# A nanobody against dUTP diphosphatase, change by change

The nanobody covers a patch of dUTP diphosphatase built from strands and adjoining loops, where aromatic rings, prolines and glycines lie among charged side chains. All structures and outcomes here are model predictions, and experiments might show something different.

Target sequence: MPGGENDLRAETGGRYDAGRYFKGGLPGDLGRRQRMKIKLIDFGVPESRRPFRPHGNDAGADVYMPYDCTLQPGGIAKIPLGFGIEIPDGYAGYIFPRTSMAVKGLVCELPPVDSGYRGEIHAIISNVSSTPQELSKGARIGQLVITPVVIADFVTDLGAQRGTGGFGSTGT

Starting nanobody: QLQLVESGGGLVQAGGSMRLSCAASRNIDLYTVGWHRQAPGKQRELVAKIFESYIYYADSVKGRFTISRDNTKNTVYLQMNSLKVEDTAVYYCAATGFNDRGLYWGQGTQVTVSS

Structure prediction before any mutation:
Amino acid sequence: MPGGENDLRAETGGRYDAGRYFKGGLPGDLGRRQRMKIKLIDFGVPESRRPFRPHGNDAGADVYMPYDCTLQPGGIAKIPLGFGIEIPDGYAGYIFPRTSMAVKGLVCELPPVDSGYRGEIHAIISNVSSTPQELSKGARIGQLVITPVVIADFVTDLGAQRGTGGFGSTGT
Amino acid sequence: QLQLVESGGGLVQAGGSMRLSCAASRNIDLYTVGWHRQAPGKQRELVAKIFESYIYYADSVKGRFTISRDNTKNTVYLQMNSLKVEDTAVYYCAATGFNDRGLYWGQGTQVTVSS
């Protein structure tokens, strides 16, 4: 794990070699965290509620409730967040839950945002508790995380490859 | 896939009214449907959208435009009142599903507001 930080998890306090980089970092981009720019697509989100990462090392950007909603037990809120995003190939987006909502019994569903999707992003929140739950306009209801994904081809046959006993010995 | 067909555009005098319709080729209950507009030389902007009971209006049209939907006809309407010259644009209907559904656009309809 490079990056030149002591990784201070809450309790375990990491230790980390401070000498990995020259003063000022490595030449060019080798010593810097690459940041991906993601273009926002406007679906009506006010500037004050655009996705926002409050801290530079946060994995996700906060997303916000656009209206007041009371979610009954067993109910599902399908929440248009007011923006879309242009995700590069090889990545997907997710609206991850917040702990403060999860402990109240509000489950955030995780349908992926595909790299080709240009529509409005929605959060989907279920109330699995036994009490009505309030989602107030302006509240943080999730966090948008962009993550690499493997694009898999699913096959019914892996071909001639098998451990050490492949088909090659049969001349096939 | 989902097809959207706009109708109702045309020429209207400032202060007048016009209603746009967006007819969908199939059920749109799970889509957020909106009207966007693009004036010459400007970027496309969202004007209004509706999903279930949630309705959004851009500040520039609030109080003058009304979006509504008729789910029995799979149609969304934009009633435009007190039209201004600056409302002149091509108006597009758009339907966006959830994160793993598509985004669909109509072909657009011209609205021209003359002074």
């Amino acid at each position: 794990m490079p990056g030149g930080e002591n990784d201070l998890r809450a309790e375990t306090g990491g230790r980390y070699d401070a000498g990995r980089y020259f003063k000022g970092g490595l030449p060019g981009d080798l010593g810097r965290r690459q940041r991906m720019k993601i273009k926002l697509i406007d679906f009506g989100v006010p500037e004050s509620r655009r996705p926002f990462r409050p801290h530079g090392n946060d994995a996700g950007a906060d997303v916000y409730m656009p209206y007041d909603c009371t979610l009954q037990p067993g109910g599902i809120a399908k929440i248009p967040l007011g923006f879309g995003i242009e995700i590069p190939d090889g990545y997907a987006g997710y609206i991850f839950p917040r702990t403060s909502m999860a402990v109240k019994g509000l489950v955030c569903e995780l349908p992926p945002v595909d790299s080709g999707y240009r529509g409005e992003i929605h959060a989907i929140i279920s109330n699995v508790s036994s009490t009505p739950q309030e989602l107030s306009k302006g509240a943080r209801i999730g966090q948008l995380v962009i993550t690499p994904v493997v694009i898999a081809d699913f096959v019914t046959d892996l071909g001639a490859q098998r451990g050490t006993g492949g088909f090659g010995s049969t001349g096939t | 896939q989902l097809q959207l067909v706009e109708s109702g555009g045309g020429l209207v005098q400032a202060g007048g009214s016009m209603r746009l319709s967006c007819a969908a080729s199939r059920n749109i209950d799970l889509y957020t449907v909106g009207w966007h507009r693009q004036a010459p030389g400007k970027q496309r902007e969202l004007v209004a959208k509706i999903f279930e009971s949630y309705i959004y209006y851009a500040d520039s049209v609030k109080g003058r435009f009304t979006i509504s939907r008729d789910n029995t006809k799979n149609t969304v309407y934009l009633q435009m009142n007190s039209l201004k010259v600056e409302d002149t644009a091509v108006y597009y209907c758009a339907a966006t599903g959830f994160n793993d559904r598509g985004l669909y656009w109509g072909q657009g309809t011209q609205v021209t507001v003359s002074s």

Numbering is sequential along each chain, not an antibody scheme. Each variant alters the parent sequence, meaning the best nanobody so far.

## Threonine 32 to valine, tyrosine 54 to phenylalanine, asparagine 99 to aspartate, arginine 101 to glutamate

CDR1's Thr32 hydrogen-bonds to target His122, and CDR2's Tyr54 rests on target Pro66, Tyr67 and Pro80. In CDR3, Asn99 grazes target Pro111, and Arg101 target Tyr117. The variant scores far below the parent sequence and has no reliable placement. Valine cannot make threonine's hydrogen bond, which may contribute.

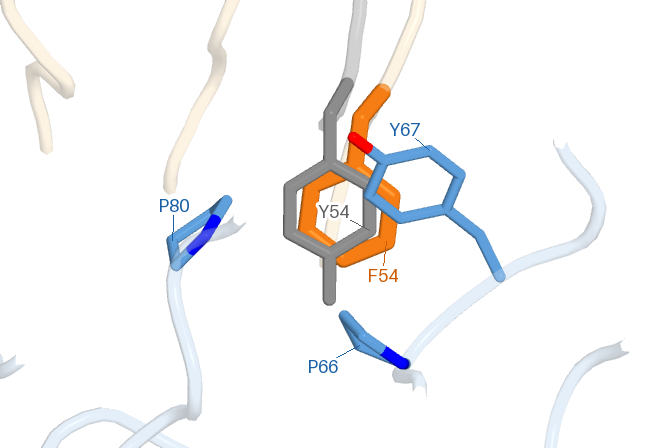
Tyrosine 54 to phenylalanine (old side chain gray, new orange) beside target Pro66, Tyr67 and Pro80 (blue). Each close-up shows one of several predicted models, with close polar atoms joined by dashes; the description keeps to bonds found in a majority of the models.

## Threonine 32 to phenylalanine, phenylalanine 51 to tryptophan, phenylalanine 98 to threonine, arginine 101 to isoleucine

Besides Thr32 and Arg101, this replaces CDR2's Phe51, against target Lys78 and Pro80, and CDR3's Phe98, against target Lys78, His122 and Ile124. It is a much poorer predicted binder, with no settled pose. Bulkier rings may crowd the strands, while threonine covers less of them.

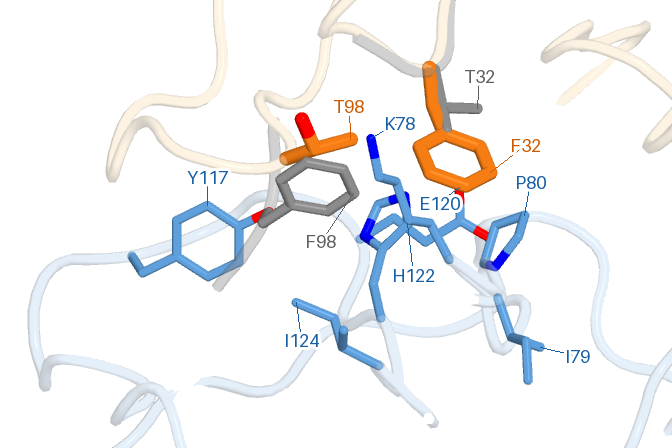
Phenylalanine 98 to threonine and threonine 32 to phenylalanine, overlaid near target Lys78, His122 and Ile124.

## Lysine 49 to histidine, tyrosine 56 to tryptophan, glycine 97 to alanine, phenylalanine 98 to leucine

CDR2's Lys49 forms a salt bridge with target Glu120 and a hydrogen bond to target Phe43's backbone. Tyr56 covers target Gly44, while Gly97, beside Phe98, brushes target Tyr117 and His122. This variant scores far lower and cannot be placed confidently. Histidine, shorter and mostly neutral, probably cannot replace lysine's bridge.

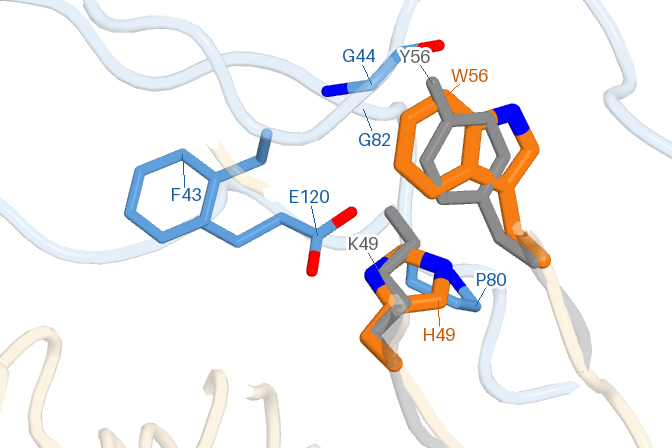
Lysine 49 to histidine and tyrosine 56 to tryptophan, overlaid near target Phe43, Gly44 and Glu120.

## Phenylalanine 98 to tyrosine, arginine 101 to methionine

Phe98 lies on the target's strands, while Arg101 only skims target Tyr117. Predicted binding is essentially unchanged. Tyr98 keeps target Lys78 and Ile124 but not His122, and Met101 makes no lasting contact. Keeping the ring seems sufficient here.

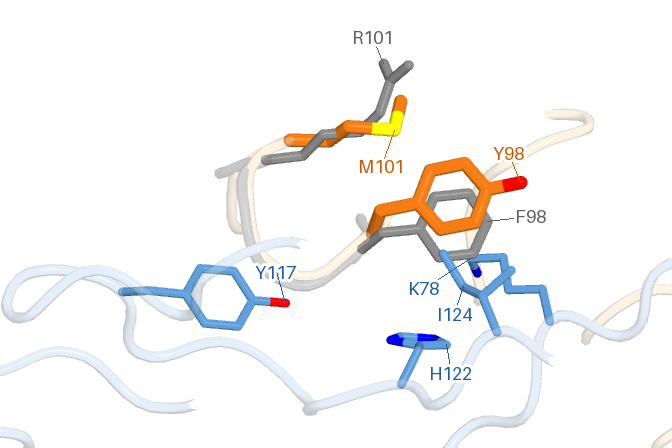
Phenylalanine 98 to tyrosine and arginine 101 to methionine, with target Lys78, Tyr117 and Ile124.

## Tyrosine 56 to phenylalanine, threonine 96 to serine, phenylalanine 98 to tryptophan, asparagine 99 to aspartate

CDR3's Thr96 sits against target Gly119 and Glu120; the others meet target Gly44, the strands and Pro111, respectively. The variant scores about level. Phe56 keeps its contact, but Trp98 only grazes target Lys78 and Asp99 disengages. New bonds may compensate: Ser96 reaches target Glu120's backbone, and binder Arg101 pairs with target Asp114.

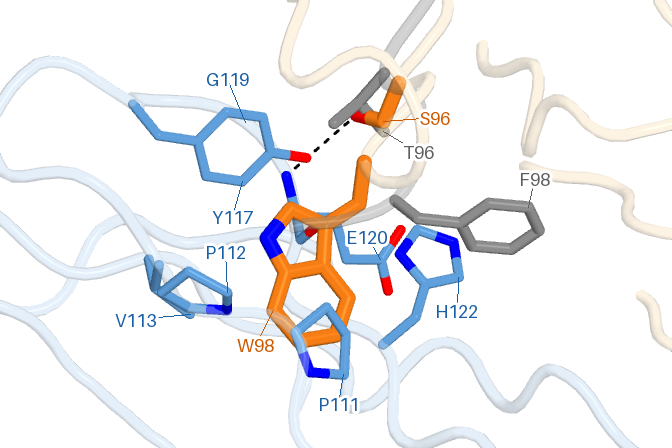
Phenylalanine 98 to tryptophan and threonine 96 to serine, with target Tyr117, Glu120 and His122.

## Phenylalanine 51 to tryptophan, phenylalanine 98 to serine, asparagine 99 to threonine, leucine 103 to tyrosine

Both phenylalanines touch target Lys78, Asn99 skims target Pro111, and CDR3's Leu103 leans on target Arg118 and Gly119. The result is a far poorer predicted binder, of uncertain pose. Losing the ring at 98 is one plausible cause.

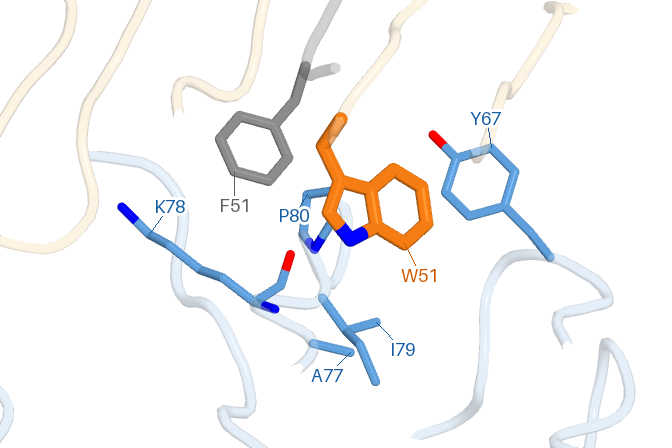
Phenylalanine 51 to tryptophan, with target Tyr67, Lys78 and Pro80.

## Phenylalanine 98 to methionine, arginine 101 to proline

Phe98 covers the target's strands, and Arg101 lies near target Tyr117. This pair scores far below the parent sequence, without a dependable pose. Methionine may substitute badly for a flat ring, or proline may distort CDR3.

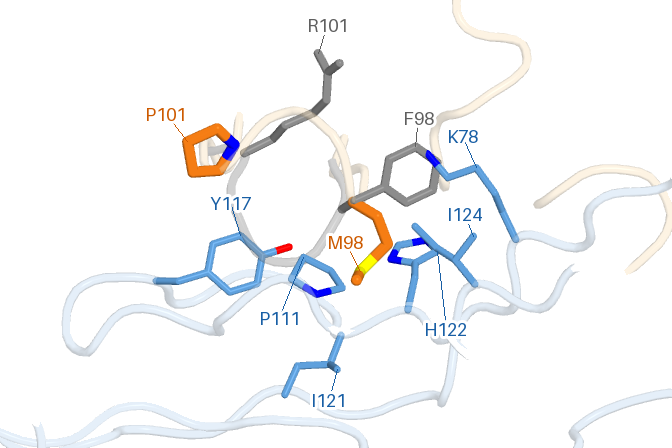
Phenylalanine 98 to methionine and arginine 101 to proline, with target Tyr117, His122 and Ile124.

## Phenylalanine 51 to glutamine, tyrosine 54 to lysine

Both CDR2 rings meet target Pro80. Predicted binding is much poorer, and no clear pose emerges. Flexible polar chains probably forfeit the packing, and target Lys78 might repel the added lysine.

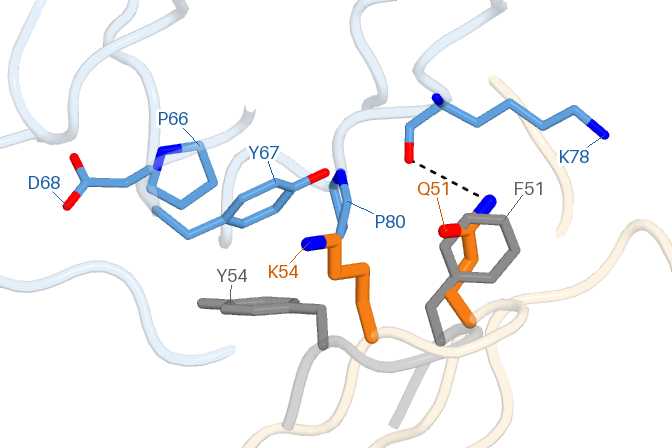
Tyrosine 54 to lysine and phenylalanine 51 to glutamine, with target Tyr67, Lys78 and Pro80.

## Aspartate 29 to arginine, arginine 101 to glutamate

CDR1's Asp29 has no stable partner, and Arg101 brushes target Tyr117. Reversing both charges leaves the prediction about even. Their contacts stay as they were, although binder Phe98 leaves target His122. Charge apparently matters little at these peripheral positions.

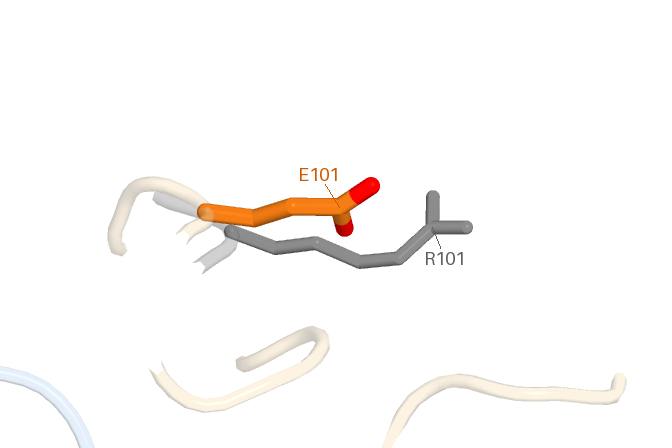
Arginine 101 to glutamate, with no target residue near enough to draw.

## Tyrosine 54 to phenylalanine, threonine 96 to asparagine

Tyr54 covers target Pro66, Tyr67 and Pro80, and Thr96 meets target Gly119 and Glu120. The variant is a comparable predicted binder. All those contacts persist, and Asn96 adds a hydrogen bond to target Glu120's backbone. The hydroxyl at 54 looks dispensable.

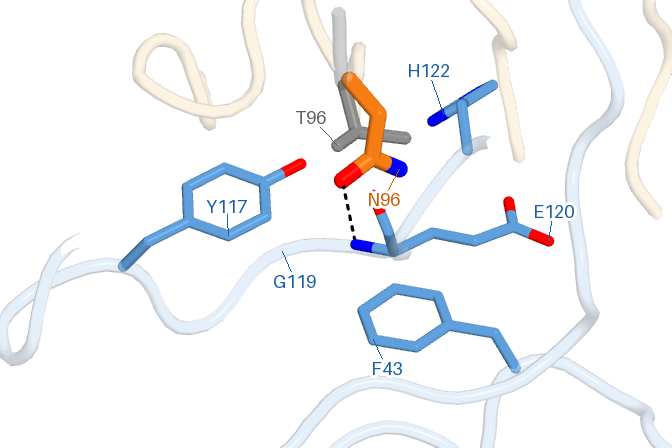
Threonine 96 to asparagine, with target Gly119 and Glu120.

## Aspartate 29 to glycine, threonine 96 to asparagine, arginine 101 to lysine, glycine 102 to proline

Asp29 is unengaged, Thr96 lies on the target's Glu120 loop, and Arg101 and Gly102 graze target Tyr117. This scores far lower, with no trustworthy placement. Since Asn96 and several residues at 101 are tolerated elsewhere, proline restricting CDR3's backbone is a reasonable suspect.

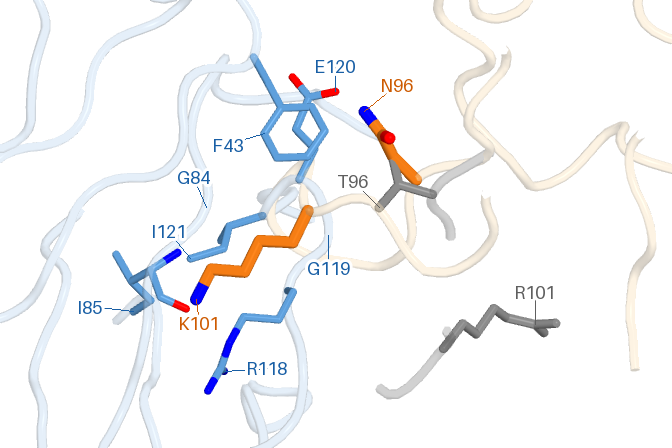
Threonine 96 to asparagine and arginine 101 to lysine, overlaid near target Arg118, Gly119 and Glu120.

## Lysine 49 to histidine, phenylalanine 51 to tryptophan, glycine 97 to tryptophan, glycine 102 to leucine

Lys49 pairs with target Glu120, Phe51 meets target Lys78 and Pro80, and both glycines skim target Tyr117. A far poorer predicted binder results, its pose unresolved. Either the lost charge or the added bulk could be responsible.

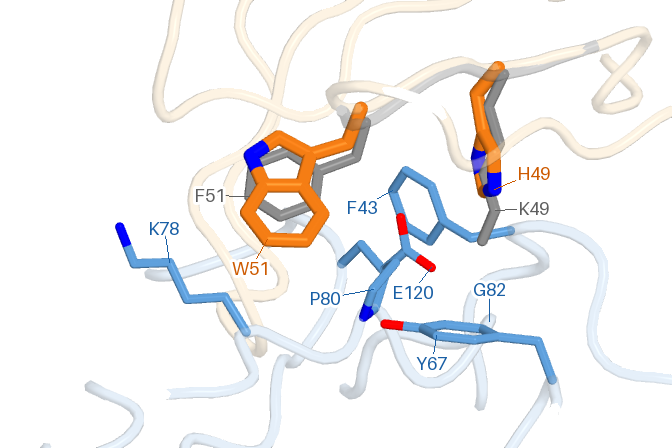
Lysine 49 to histidine and phenylalanine 51 to tryptophan, overlaid near target Lys78, Pro80 and Glu120.

## Serine 53 to aspartate, threonine 96 to asparagine, arginine 101 to lysine, glycine 102 to proline

CDR2's Ser53 has no steady partner; the others border the target loop from Tyr117 to Glu120. The variant scores far below the parent sequence and finds no firm pose. These same CDR3 changes fare badly alongside Gly29 too, strengthening the suspicion of Pro102 without isolating it.

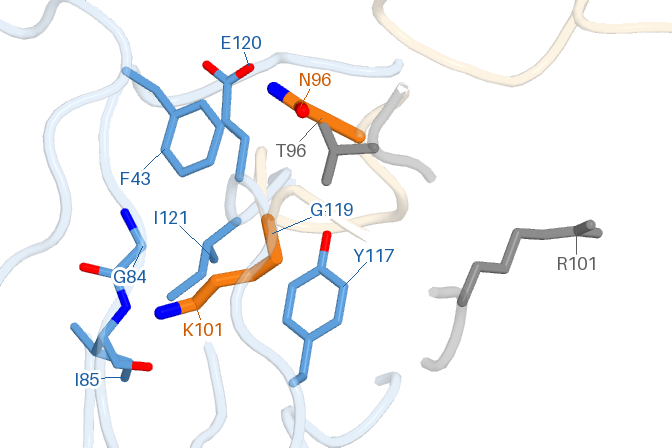
Threonine 96 to asparagine and arginine 101 to lysine, overlaid near target Tyr117, Gly119 and Glu120.

## Threonine 96 to aspartate, glycine 97 to leucine

Thr96 rests on target Gly119 and Glu120, and Gly97 brushes target Tyr117 and His122. This is a far better predicted binder and becomes the parent sequence.

The pose shifts. Asp96 hydrogen-bonds to target Tyr117 and the Glu120 backbone, while Leu97 merely grazes target Lys78. Binder Phe98 leaves that lysine and gains target Val113 and Tyr117, Thr32 bonds to target Lys78, and Phe51 leaves target Pro80. Aspartate, a good hydrogen-bond acceptor, plausibly anchors CDR3, though neither change is tested alone.

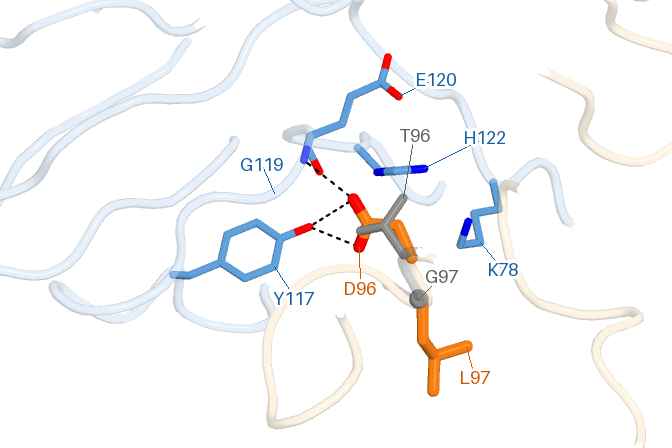
Threonine 96 to aspartate and glycine 97 to leucine, with target Lys78, Tyr117 and Glu120.

## Lysine 49 to phenylalanine, asparagine 99 to tyrosine

Lys49 retains its salt bridge. Asn99 now touches target Val113 and hydrogen-bonds with target Tyr117 and the Pro112 and Asp114 backbones. The variant scores far below the new parent sequence and lacks a convincing pose. Bulky rings probably cannot reproduce these polar interactions.

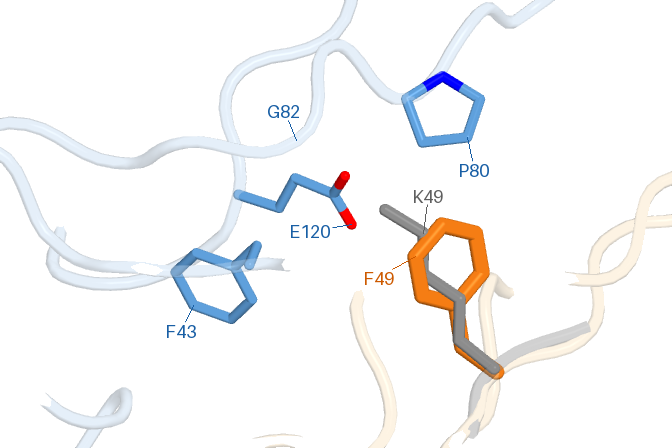
Lysine 49 to phenylalanine, overlaid near target Phe43 and Glu120.

## Leucine 97 to tyrosine, phenylalanine 98 to asparagine

Leu97 skims target Lys78, while Phe98 nestles among target Pro111, Val113, Tyr117, Ile121, His122 and Ile124. This is a poorer predicted binder. The backbones of Tyr97 and Asn98 bond to target Lys78 and Tyr117, respectively, which apparently cannot replace the ring's packing. Binder Asp96 also loses target Tyr117 and approaches the like-charged Glu120.

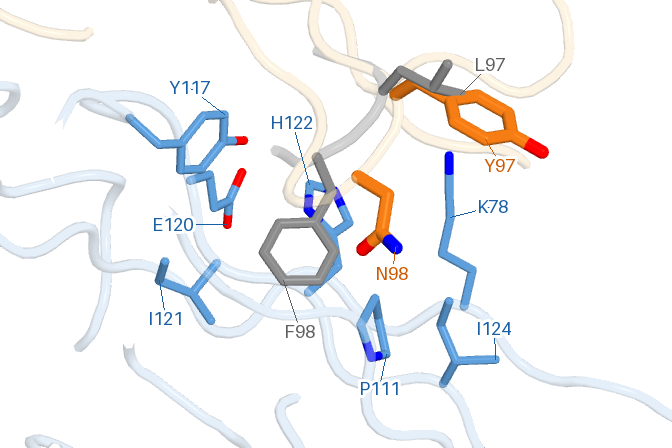
Phenylalanine 98 to asparagine and leucine 97 to tyrosine, with target Lys78, Tyr117 and His122.

## Isoleucine 55 to threonine, aspartate 96 to threonine, leucine 97 to glycine, phenylalanine 98 to tyrosine

CDR2's Ile55 is unengaged, Asp96 bonds to target Tyr117 and Glu120, Leu97 grazes target Lys78, and Phe98 is broadly packed. The variant scores far lower. Thr96 leans on target Glu120 and His122 without aspartate's bonds, while Gly97 and Tyr98 offer only backbone bonds to target Lys78 and Tyr117. Undoing the earlier gain probably explains much of this.

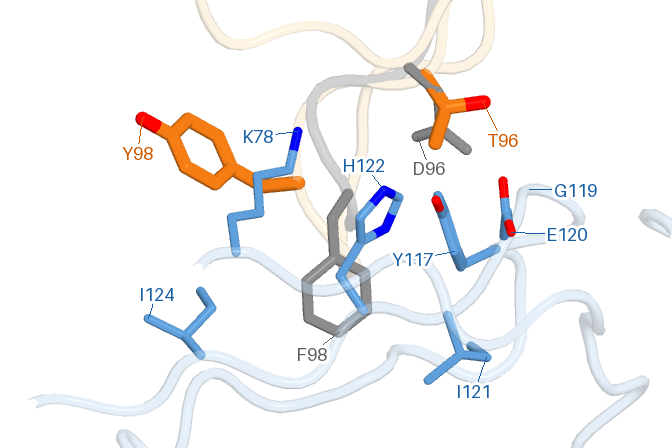
Phenylalanine 98 to tyrosine and aspartate 96 to threonine, with target Tyr117, Glu120 and His122.

## Phenylalanine 51 to asparagine, serine 53 to aspartate, isoleucine 55 to threonine, leucine 97 to glycine

Phe51 presses on target Lys78 and Leu97 brushes it; Ser53 and Ile55 lack steady contacts. The variant scores above the parent sequence and replaces it.

In a shifted pose, Asn51 and Asp53 hydrogen-bond to target Lys78's backbone, and binder Glu52 forms a salt bridge with its side chain. Thr55 and Gly97 make no lasting contact. This polar grip on the strand may outweigh Phe98 leaving target Val113 and Tyr117, and Asp96 nearing target Glu120's charge.

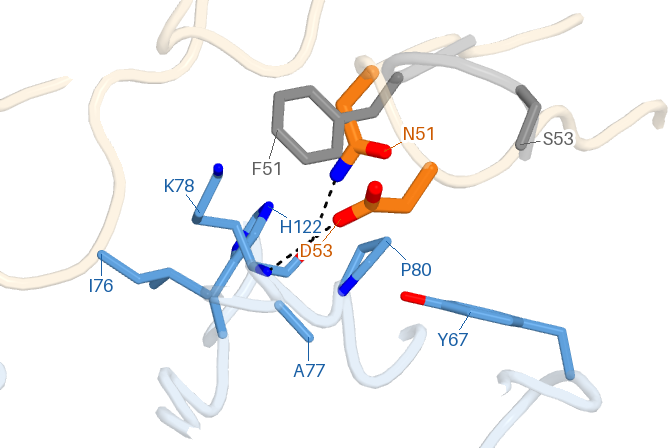
Phenylalanine 51 to asparagine and serine 53 to aspartate, with target Ala77, Lys78 and Pro80.

## What this target wants from a binder

That last variant is the best overall, a far better predicted binder than the start, with a confidently modelled interface. It carries Asn51, Asp53, Thr55 and Asp96, with glycine restored at 97.

Final nanobody: QLQLVESGGGLVQAGGSMRLSCAASRNIDLYTVGWHRQAPGKQRELVAKINEDYTYYADSVKGRFTISRDNTKNTVYLQMNSLKVEDTAVYYCAADGFNDRGLYWGQGTQVTVSS

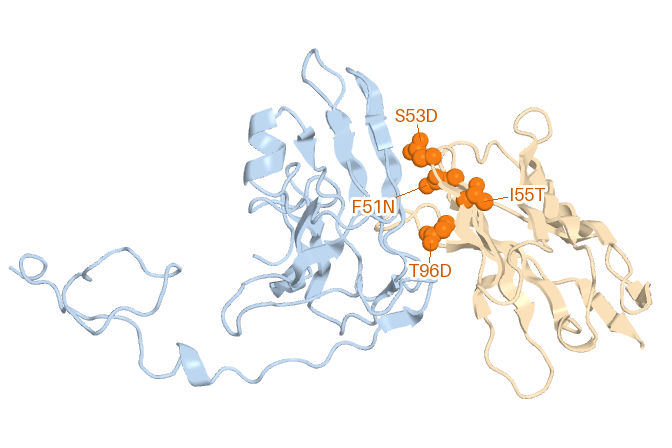
The final complex, target pale blue and binder pale orange, with side chains differing from the start as orange spheres.

In CDR3, the predictions favor aspartate at 96 to bond with target Tyr117 and the Glu120 backbone, an aromatic ring at 98 over the strands, and asparagine at 99 beside target Pro111 and Val113. In CDR2, they favor lysine at 49 opposite target Glu120, polar and acidic residues at 51 to 53 around target Lys78, and rings at 54 and 56. Binder Thr32 holds target His122, while framework His36 and Leu46, never varied, cover target Phe43.

The predictions disfavor replacing binder Thr32 or Lys49, removing the ring at 98, and placing tryptophan at 51 or proline at 102. Each of these preferences is inferred from changes made in combination.